The target is an archaeal protein of the carboxymuconolactone decarboxylase family: MGGRKMRSGDEALKAFQKFSEDFPEDFQKFTTFASKPYMFFDPKTRELIITTILAAKGYESEFKFHLNELMRNGFTTEELKNLLLLLLIYLGAPKFLQVFRWCKEEGKL

The starting design is a 90-residue minibinder: MSRRRRGERLTPREQLERIFEIMRENRRELAPILARGDVEEAIAAVRRLLRRAQREPDPVVRVGVVAFLEFVLHALSEELREERRRRRRR

Modelled complex:
Amino acid sequence: MGGRKMRSGDEALKAFQKFSEDFPEDFQKFTTFASKPYMFFDPKTRELIITTILAAKGYESEFKFHLNELMRNGFTTEELKNLLLLLLIYLGAPKFLQVFRWCKEEGKL
Amino acid sequence: MSRRRRGERLTPREQLERIFEIMRENRRELAPILARGDVEEAIAAVRRLLRRAQREPDPVVRVGVVAFLEFVLHALSEELREERRRRRRR
Repeated sequence: MGGRKMRSGDEALKAFQKFSEDFPEDFQKFTTFASKPYMFFDPKTRELIITTILAAKGYESEFKFHLNELMRNGFTTEELKNLLLLLLIYLGAPKFLQVFRWCKEEGKL
Repeated sequence: MSRRRRGERLTPREQLERIFEIMRENRRELAPILARGDVEEAIAAVRRLLRRAQREPDPVVRVGVVAFLEFVLHALSEELREERRRRRRR
């Protein structure tokens, strides 16, 4: 345990690469299909949807990245406060407080 | 980059090749950072690469690189949560 390297990140990197290299036609079909929402939604709307899903899932690092992308795409502090109020209503106080704390840690509140 | 002609989109083959090129480049940048074993440093590095990926003009290429980096980011995020749990347990 002590001195153990970061195994999960390296394993994920290798696994994704092996999948994409071993199944290149399927990977190509996946990326083409998955690109549709990027062409359909404007960036602000897309990042709002992603950020909200990540908040609900409790994925801190992913939430923080996408929160930054959301704000870079024109989401305002006022809009963020109202998003958090919706999270309070639909996810409850413990999740709201967790997500509120993450927003403060990222300097967005 | 002059690889893409003005007004033309990448072919499916070119999109795949571009994704693999970027993934190889990202792997070279990430490898020494991952080897150092600092989860927060690795997360910061992947976040920088994700921001760079947002600037890819071809949406298929962008999604492919983003999917790769998000998969890695999720694994690192889970490792960070486990590391924090171990630190709080006595």

The site is largely helical. Binder helices 1 and 3 cover a hydrophobic patch formed by target Leu13, Phe16, Phe27 and Phe30. Helix 3 also meets target Tyr38, Glu62 and His66, while helix 2 lies over target Phe65, among charged residues. All structures and outcomes here are a model's predictions, plausible but untested by experiment.

## Round 1: Arg47Gln + Val63Ile

Binder Arg47, in helix 2, touches target Phe65 and forms a salt bridge with target Glu106. Binder Val63, in helix 3, sits against target Ala34, Ser35 and Tyr38. Computed binding goes down sharply, and the starting design stays. Glutamine loses the salt bridge, while isoleucine adds target Thr31. Either the missing charge or crowding by the larger isoleucine could be responsible.

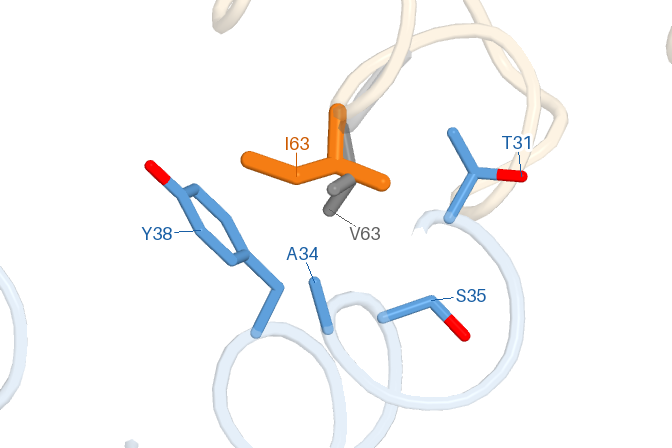
Val63Ile beside target Thr31, Ala34, Ser35 and Tyr38, with the old side chain gray, the new one orange and target residues blue. The close-ups each come from a single predicted structure, whose polar contacts are dashed; some don't hold up in repeat predictions, and the text doesn't count them.

## Round 2: Gln54Tyr

In binder helix 2, Gln54 only grazes target Arg46, Glu47, Phe65 and Glu69. With tyrosine, computed binding goes up, making this the best design so far. The new residue lies against target Glu47, Phe65 and Glu69 and hydrogen-bonds to target Glu47 and His66. Its ring probably fills underused space while carrying a hydroxyl to polar partners.

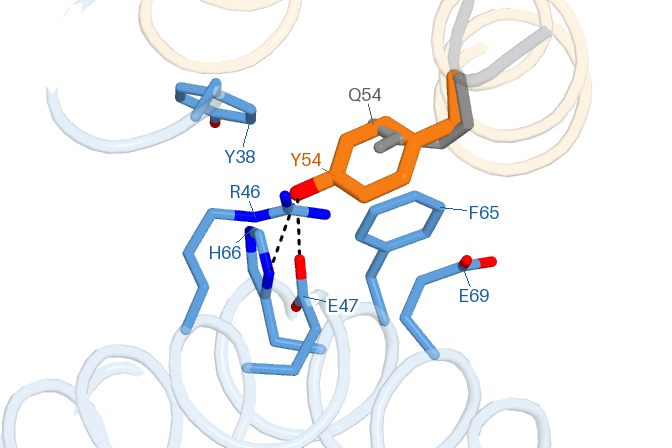
Gln54Tyr with target Glu47, Phe65, His66 and Glu69.

## Round 3: Leu50Ala + Glu79Asp

Binder Leu50, in helix 2, rests on target Phe65. In binder helix 3, Glu79 touches target Met6 and hydrogen-bonds to the backbone of target Ser8. Computed binding goes down, so both mutations are dropped. Aspartate adds hydrogen bonds to target Ser8 and Gly9, and alanine still reaches the phenylalanine. The smaller side chain may cover that ring less well, though the two effects cannot be separated.

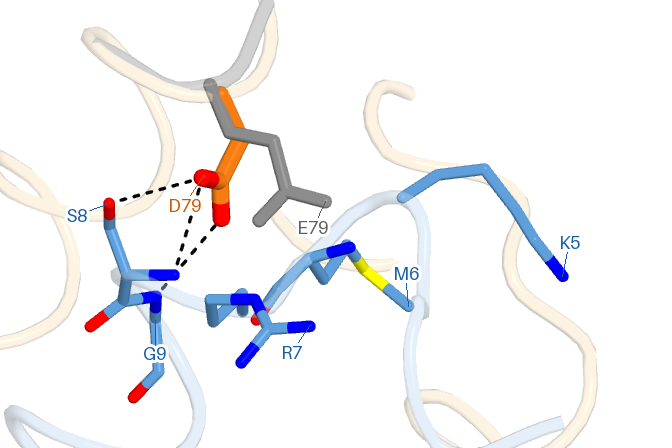
Glu79Asp with target Met6, Ser8 and Gly9.

## Round 4: Leu50Ile + Leu73Phe

Binder Leu50 meets target Phe65, and Leu73 in binder helix 3 meets target Ser61 and Glu62. The pair sends computed binding down and is not kept. Both new side chains touch target Phe65, but binder Arg47 loses its salt bridge and binder Met23 leaves target Phe16 and Gln17. Reshaping this spot may shift the binder at the expense of other contacts.

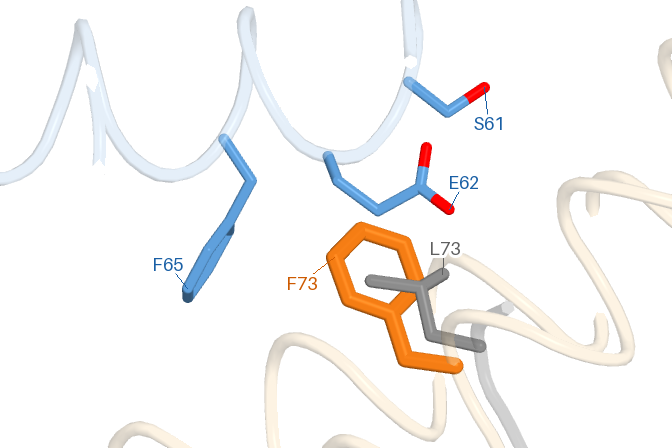
Leu73Phe with target Ser61, Glu62 and Phe65.

## Round 5: Val66Ser + Glu70Lys

On binder helix 3, Val66 brushes target Tyr38, and binder Glu70 hydrogen-bonds to target His66. Computed binding goes far down, and the pair is discarded. Serine has no lasting contact, lysine bonds to target Tyr38 instead of the histidine, and binder Tyr54 loses its bond to target Glu47. The charge reversal may disrupt this polar network, although the serine could contribute.

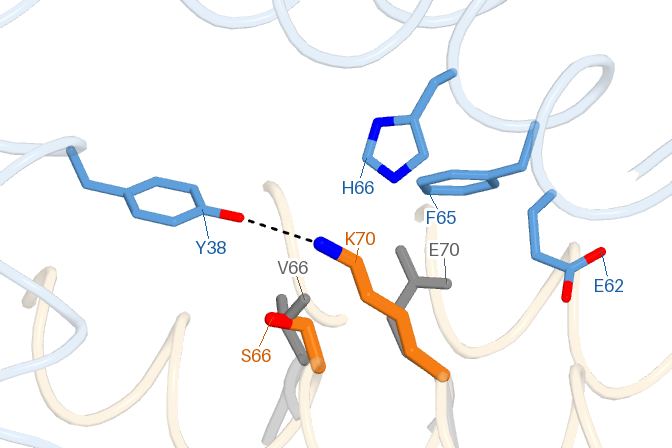
Val66Ser + Glu70Lys with target Tyr38, Glu62 and His66.

## Round 6: Leu16Met + Phe20Tyr

Leu16 and Phe20 of binder helix 1 both touch target Phe27, and the latter also meets target Ser20 and Glu21. Computed binding goes up, and both mutations join Gln54Tyr in the best design so far. Each keeps its contact with target Phe27. Methionine also reaches target Gln28, and tyrosine hydrogen-bonds to the backbone of target Ser20. Either addition could explain the gain.

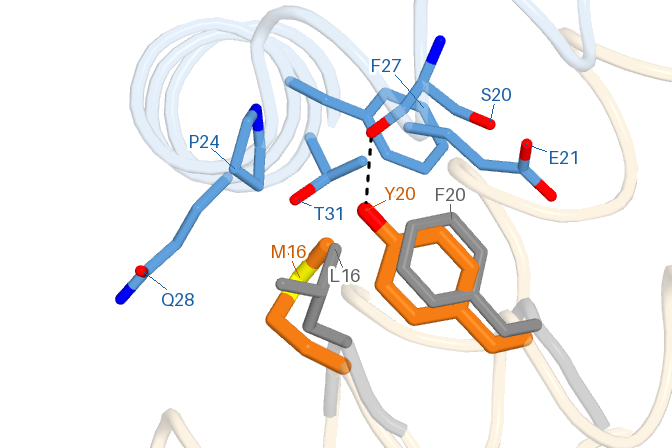
Leu16Met + Phe20Tyr with target Ser20, Phe27 and Gln28.

## Round 7: Glu70Ser

Binder Glu70, the hydrogen-bond partner of target His66, now changes alone. Computed binding goes down, so glutamate stays. Serine makes no stable contact with the target and is probably too short to reach the histidine.

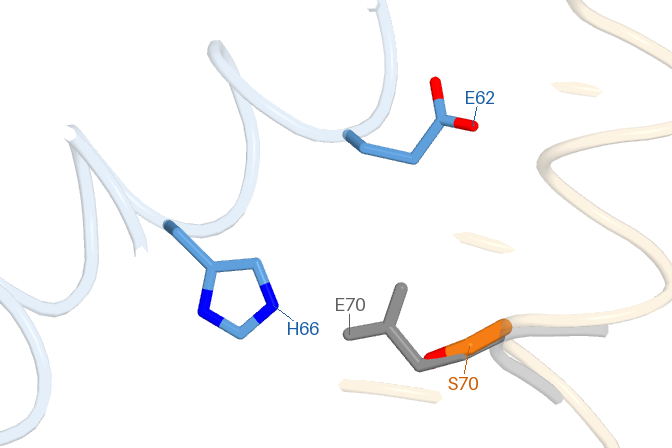
Glu70Ser with target Glu62 and His66.

## Round 8: Tyr54Ser

In the best design so far, binder Tyr54 hydrogen-bonds to target Tyr38 and Glu47 and lies against target Glu47, Phe65 and Glu69. Serine takes computed binding steeply down and is rejected. It offers only a hydrogen bond to target Glu69. A hydroxyl is apparently not enough without the ring's reach and surface.

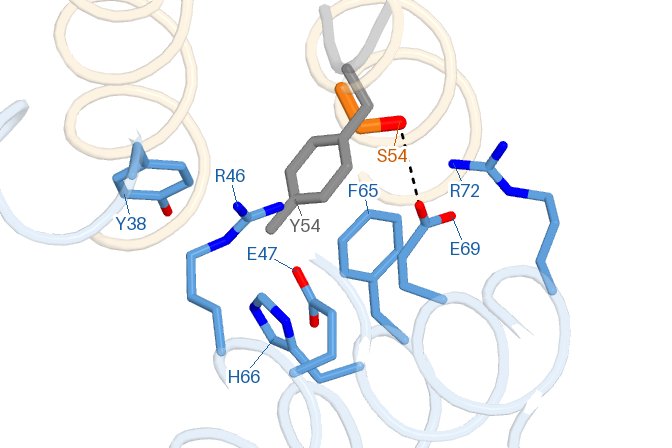
Tyr54Ser with target Tyr38, Glu47, Phe65 and Glu69.

## Round 9: Tyr54Phe + Glu70Asp

Binder Tyr54 bonds to target Tyr38 and Glu47, and binder Glu70 to target His66. Computed binding goes down a long way, and neither mutation is retained. Phenylalanine contacts target Tyr38, Phe65 and His66 without hydrogen bonds, while aspartate keeps the bond to histidine. The missing hydroxyl is a likely cause, but the shorter acid may also matter.

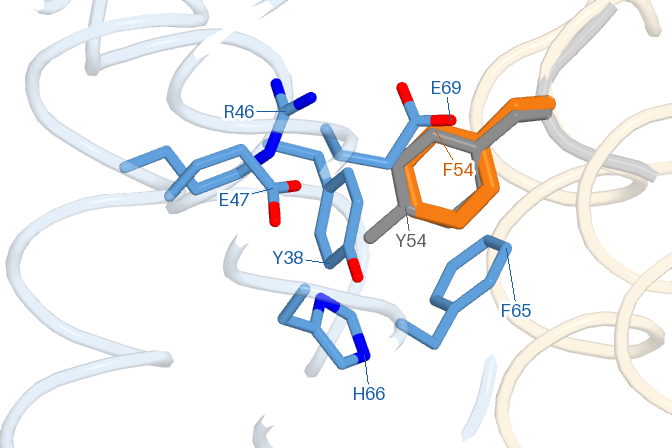
Tyr54Phe with target Tyr38, Glu47, Phe65 and His66.

## Round 10: Val63Glu

Binder Val63 nestles among target Ala34, Ser35 and Tyr38. With glutamate, computed binding goes far down, and valine remains. The variant cannot be placed reliably on the target, so its contacts are unknown. Burying a larger, charged group in this snug spot is probably costly.

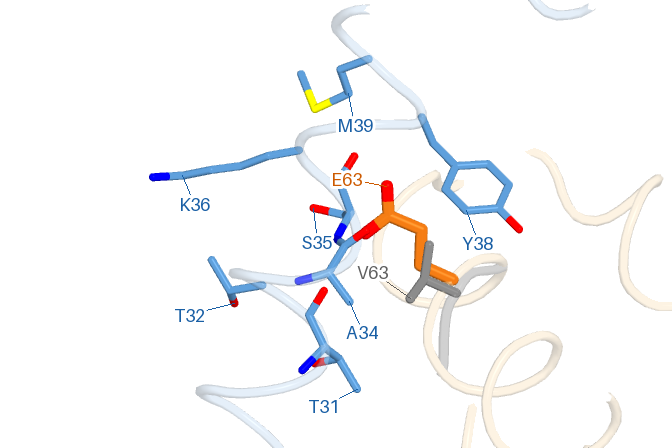
Val63Glu, overlaid on the earlier design's pose, with target Ala34, Ser35 and Tyr38.

## Round 11: Leu34Val

Leu34, in binder helix 1, currently touches target Gly9. Computed binding goes down, and leucine is kept. Valine meets target Asp10 instead, and binder Arg27 loses contact with target Leu13. The shorter, branched side chain may seat this end of the helix less well.

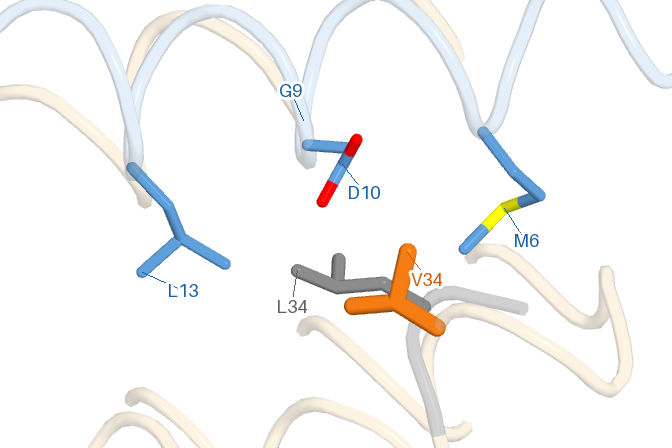
Leu34Val with target Gly9, Asp10 and Leu13.

## Round 12: His74Tyr + Glu79His

His74, in binder helix 3, touches target Tyr59 and hydrogen-bonds to target Glu62, while binder Glu79 bonds to the backbone of target Ser8. Together the mutations drive computed binding sharply down and are set aside. The new tyrosine keeps only the ring contact, and the new histidine hardly reaches the target. The lost hydrogen bonds probably matter, in unknown shares.

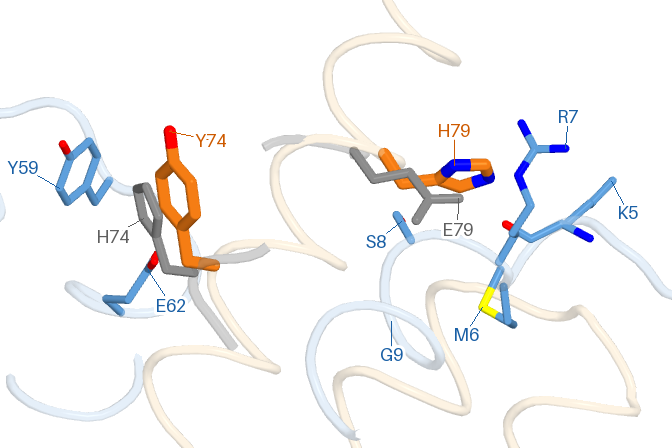
His74Tyr + Glu79His with target Ser8, Tyr59 and Glu62.

## Round 13: Glu70Arg + Glu78Tyr

Binder Glu70 bonds to target His66, and Glu78, farther along binder helix 3, skims target Tyr59. Computed binding goes down heavily, and the pair is dropped. No dependable bound arrangement emerges, so contacts cannot explain the result. As in round 5, a positive charge at binder position 70 is suspect but is not tested alone.

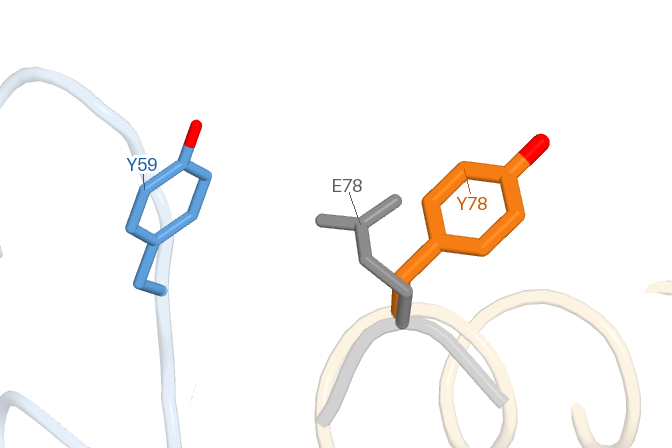
Glu78Tyr, overlaid on the earlier design's pose, with target Tyr59.

## Round 14: Arg27Ala + Arg62Lys

Arg27, in binder helix 1, touches target Leu13 and hydrogen-bonds to target Gln17. Arg62, in binder helix 3, sits near the likewise positive target Arg46. Computed binding goes up, and both mutations enter the best design so far. Alanine keeps the leucine contact, while binder Met23 regains target Gln17. Lysine settles against target Tyr38, no longer close to the target arginine. Reduced repulsion or a closer fit of helix 1 could each account for this.

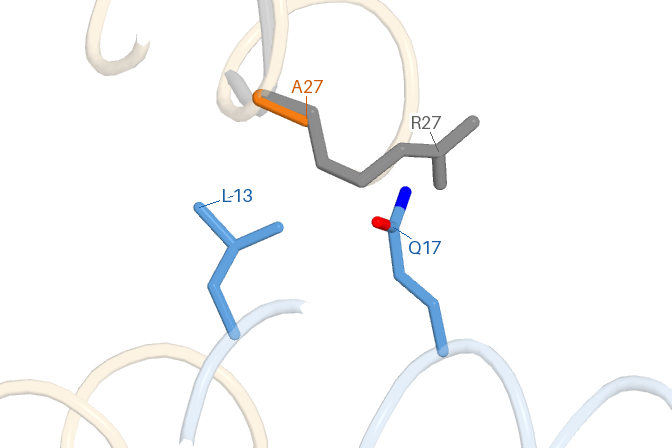
Arg27Ala with target Leu13 and Gln17.

## Round 15: Ile19Glu + Glu79Phe

Ile19, in binder helix 1, lies against target Phe27 and Thr31, and binder Glu79 bonds to the backbone of target Ser8. Computed binding goes far down, so neither mutation is adopted. The modelled complex is too uncertain to read. Plausibly, glutamate suits the hydrophobic patch poorly, and phenylalanine cannot replace a side-chain hydrogen bond.

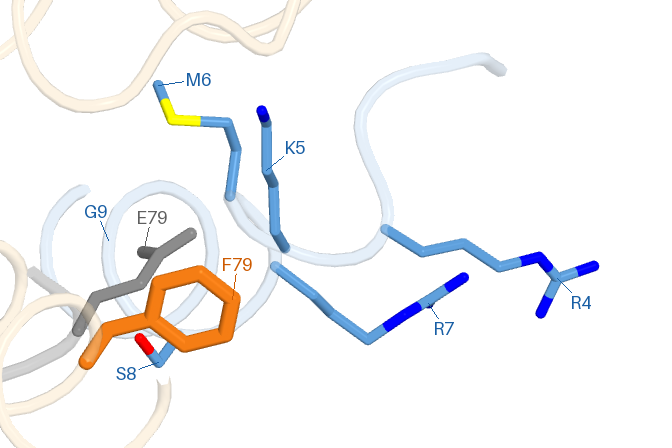
Glu79Phe with target Met6, Arg7 and Ser8.

## Round 16: Leu34Met + Gly37Val

Binder Leu34 touches target Gly9 and Asp10, and Gly37, in the following binder loop, just reaches target Arg7. Computed binding goes down, leaving the best design so far unchanged. Both new residues make backbone hydrogen bonds to target Arg7, while binder Glu79 loses its packing against target Ser8. These mixed changes do not clearly explain the decline.

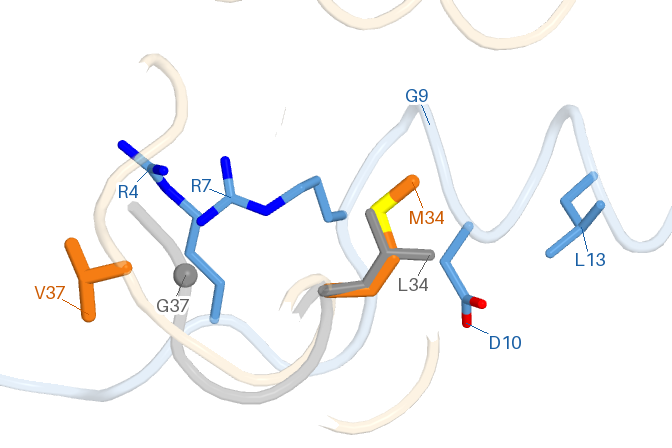
Leu34Met + Gly37Val with target Arg7, Gly9 and Asp10.

## Round 17: Ile19Glu

Binder Ile19, against target Phe27 and Thr31, now changes by itself. Computed binding goes down steeply, and isoleucine stays. Glutamate hydrogen-bonds to target Thr31, but binder positions 16, 19 and 20 all lose target Phe27. One charge seems to break up the hydrophobic cluster, which could also account for round 15.

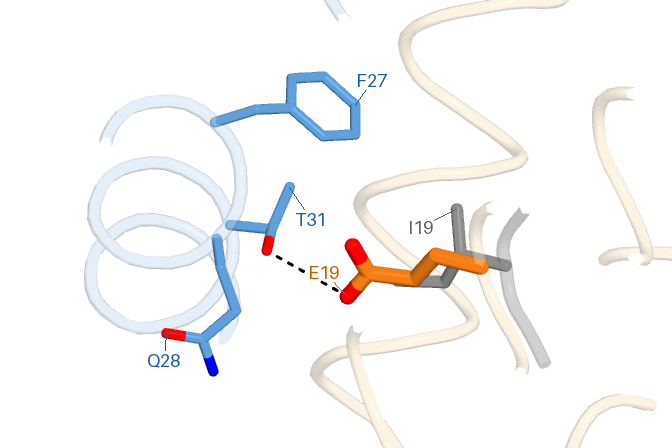
Ile19Glu with target Phe27, Gln28 and Thr31.

## Round 18: Leu30Val + Leu50Tyr

Leu30, in binder helix 1, touches target Leu13, and binder Leu50 rests on target Phe65. The pair pulls computed binding far down and is discarded. Valine loses contact, while the new tyrosine bonds to target Glu47 and touches target Phe65, His66 and Glu69. Binder Tyr54 loses its packing against target Glu47 and Phe65, and binder Arg47 its salt bridge. The two tyrosines may compete for space, though the valine could share the blame.

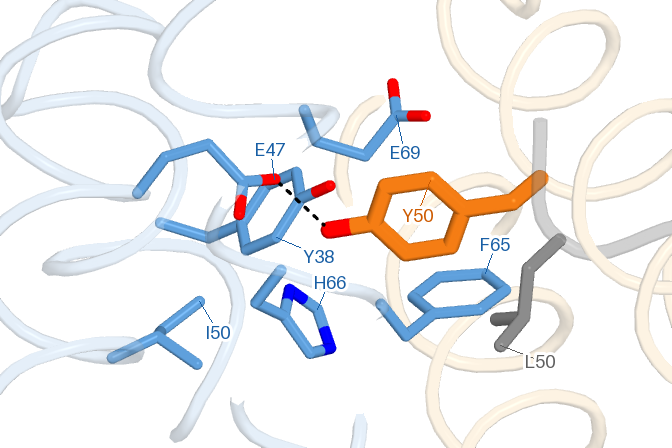
Leu50Tyr with target Glu47, Phe65, His66 and Glu69.

## Round 19: Met16Tyr + Arg84His

Binder Met16 touches target Phe27 and Gln28, and Arg84, in binder helix 3, forms a salt bridge with target Glu60. Computed binding goes down sharply, and neither mutation is kept. Histidine loses the bridge. The new tyrosine takes over the bond to the target Ser20 backbone, while binder Tyr20 and Met23 leave target Phe27. Both the displaced neighbours and the lost charge pair may contribute.

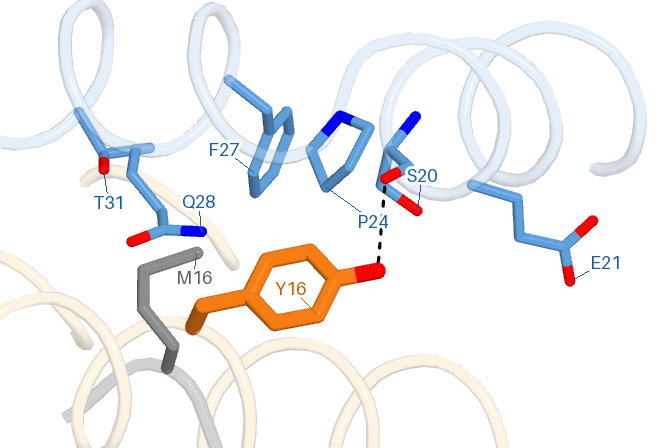
Met16Tyr with target Ser20, Pro24, Phe27 and Gln28.

## What the target wants

The best design overall carries Leu16Met + Phe20Tyr + Arg27Ala + Gln54Tyr + Arg62Lys, and its computed binding is far above that of the start.

Its sequence is: MSRRRRGERLTPREQMERIYEIMRENARELAPILARGDVEEAIAAVRRLLRRAYREPDPVVKVGVVAFLEFVLHALSEELREERRRRRRR

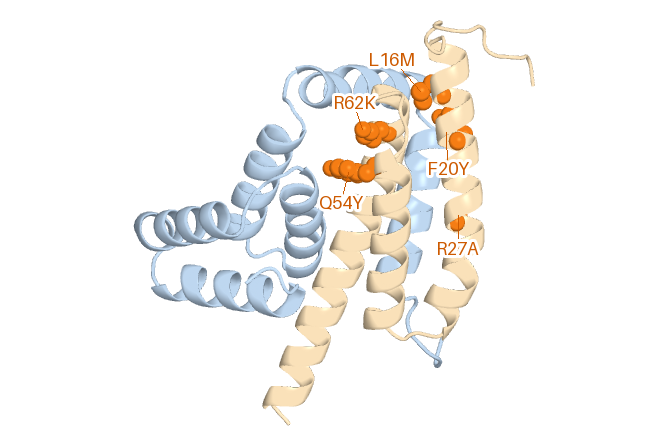
The whole final complex, with the target pale blue, the binder pale orange and side chains that differ from the start as orange spheres.

The predictions favor hydrophobic cover over target Leu13, Phe16, Phe27 and Phe30. Binder Met16, Ile19, Tyr20 and Met23 surround target Phe27, with the tyrosine adding a hydrogen bond to the target backbone. Binder Ala27 and Leu30 continue the cover, as do binder Ala67, Phe68, Phe71 and Val72, which are never varied here.

Near target Phe65, they favor tyrosine at binder position 54, the only gain traced to a single mutation, probably because it combines ring packing with a bond to target Glu47. Leucine appears to suit binder position 50, and a compact, uncharged valine position 63.

Among polar contacts, they favor binder Glu70 reaching target His66. Paired mutations give weaker support for keeping binder Arg47 and Arg84 opposite target Glu106 and Glu60, and binder His74 and Glu79 opposite target Glu62 and Ser8, and for lysine over arginine at binder position 62.

The predictions argue against acids at binder positions 19 and 63, short side chains at 34, 54 and 70, and probably a positive charge at 70 or bulky rings at 16 and 50. Overall, they favor new contacts that leave the established ones in place.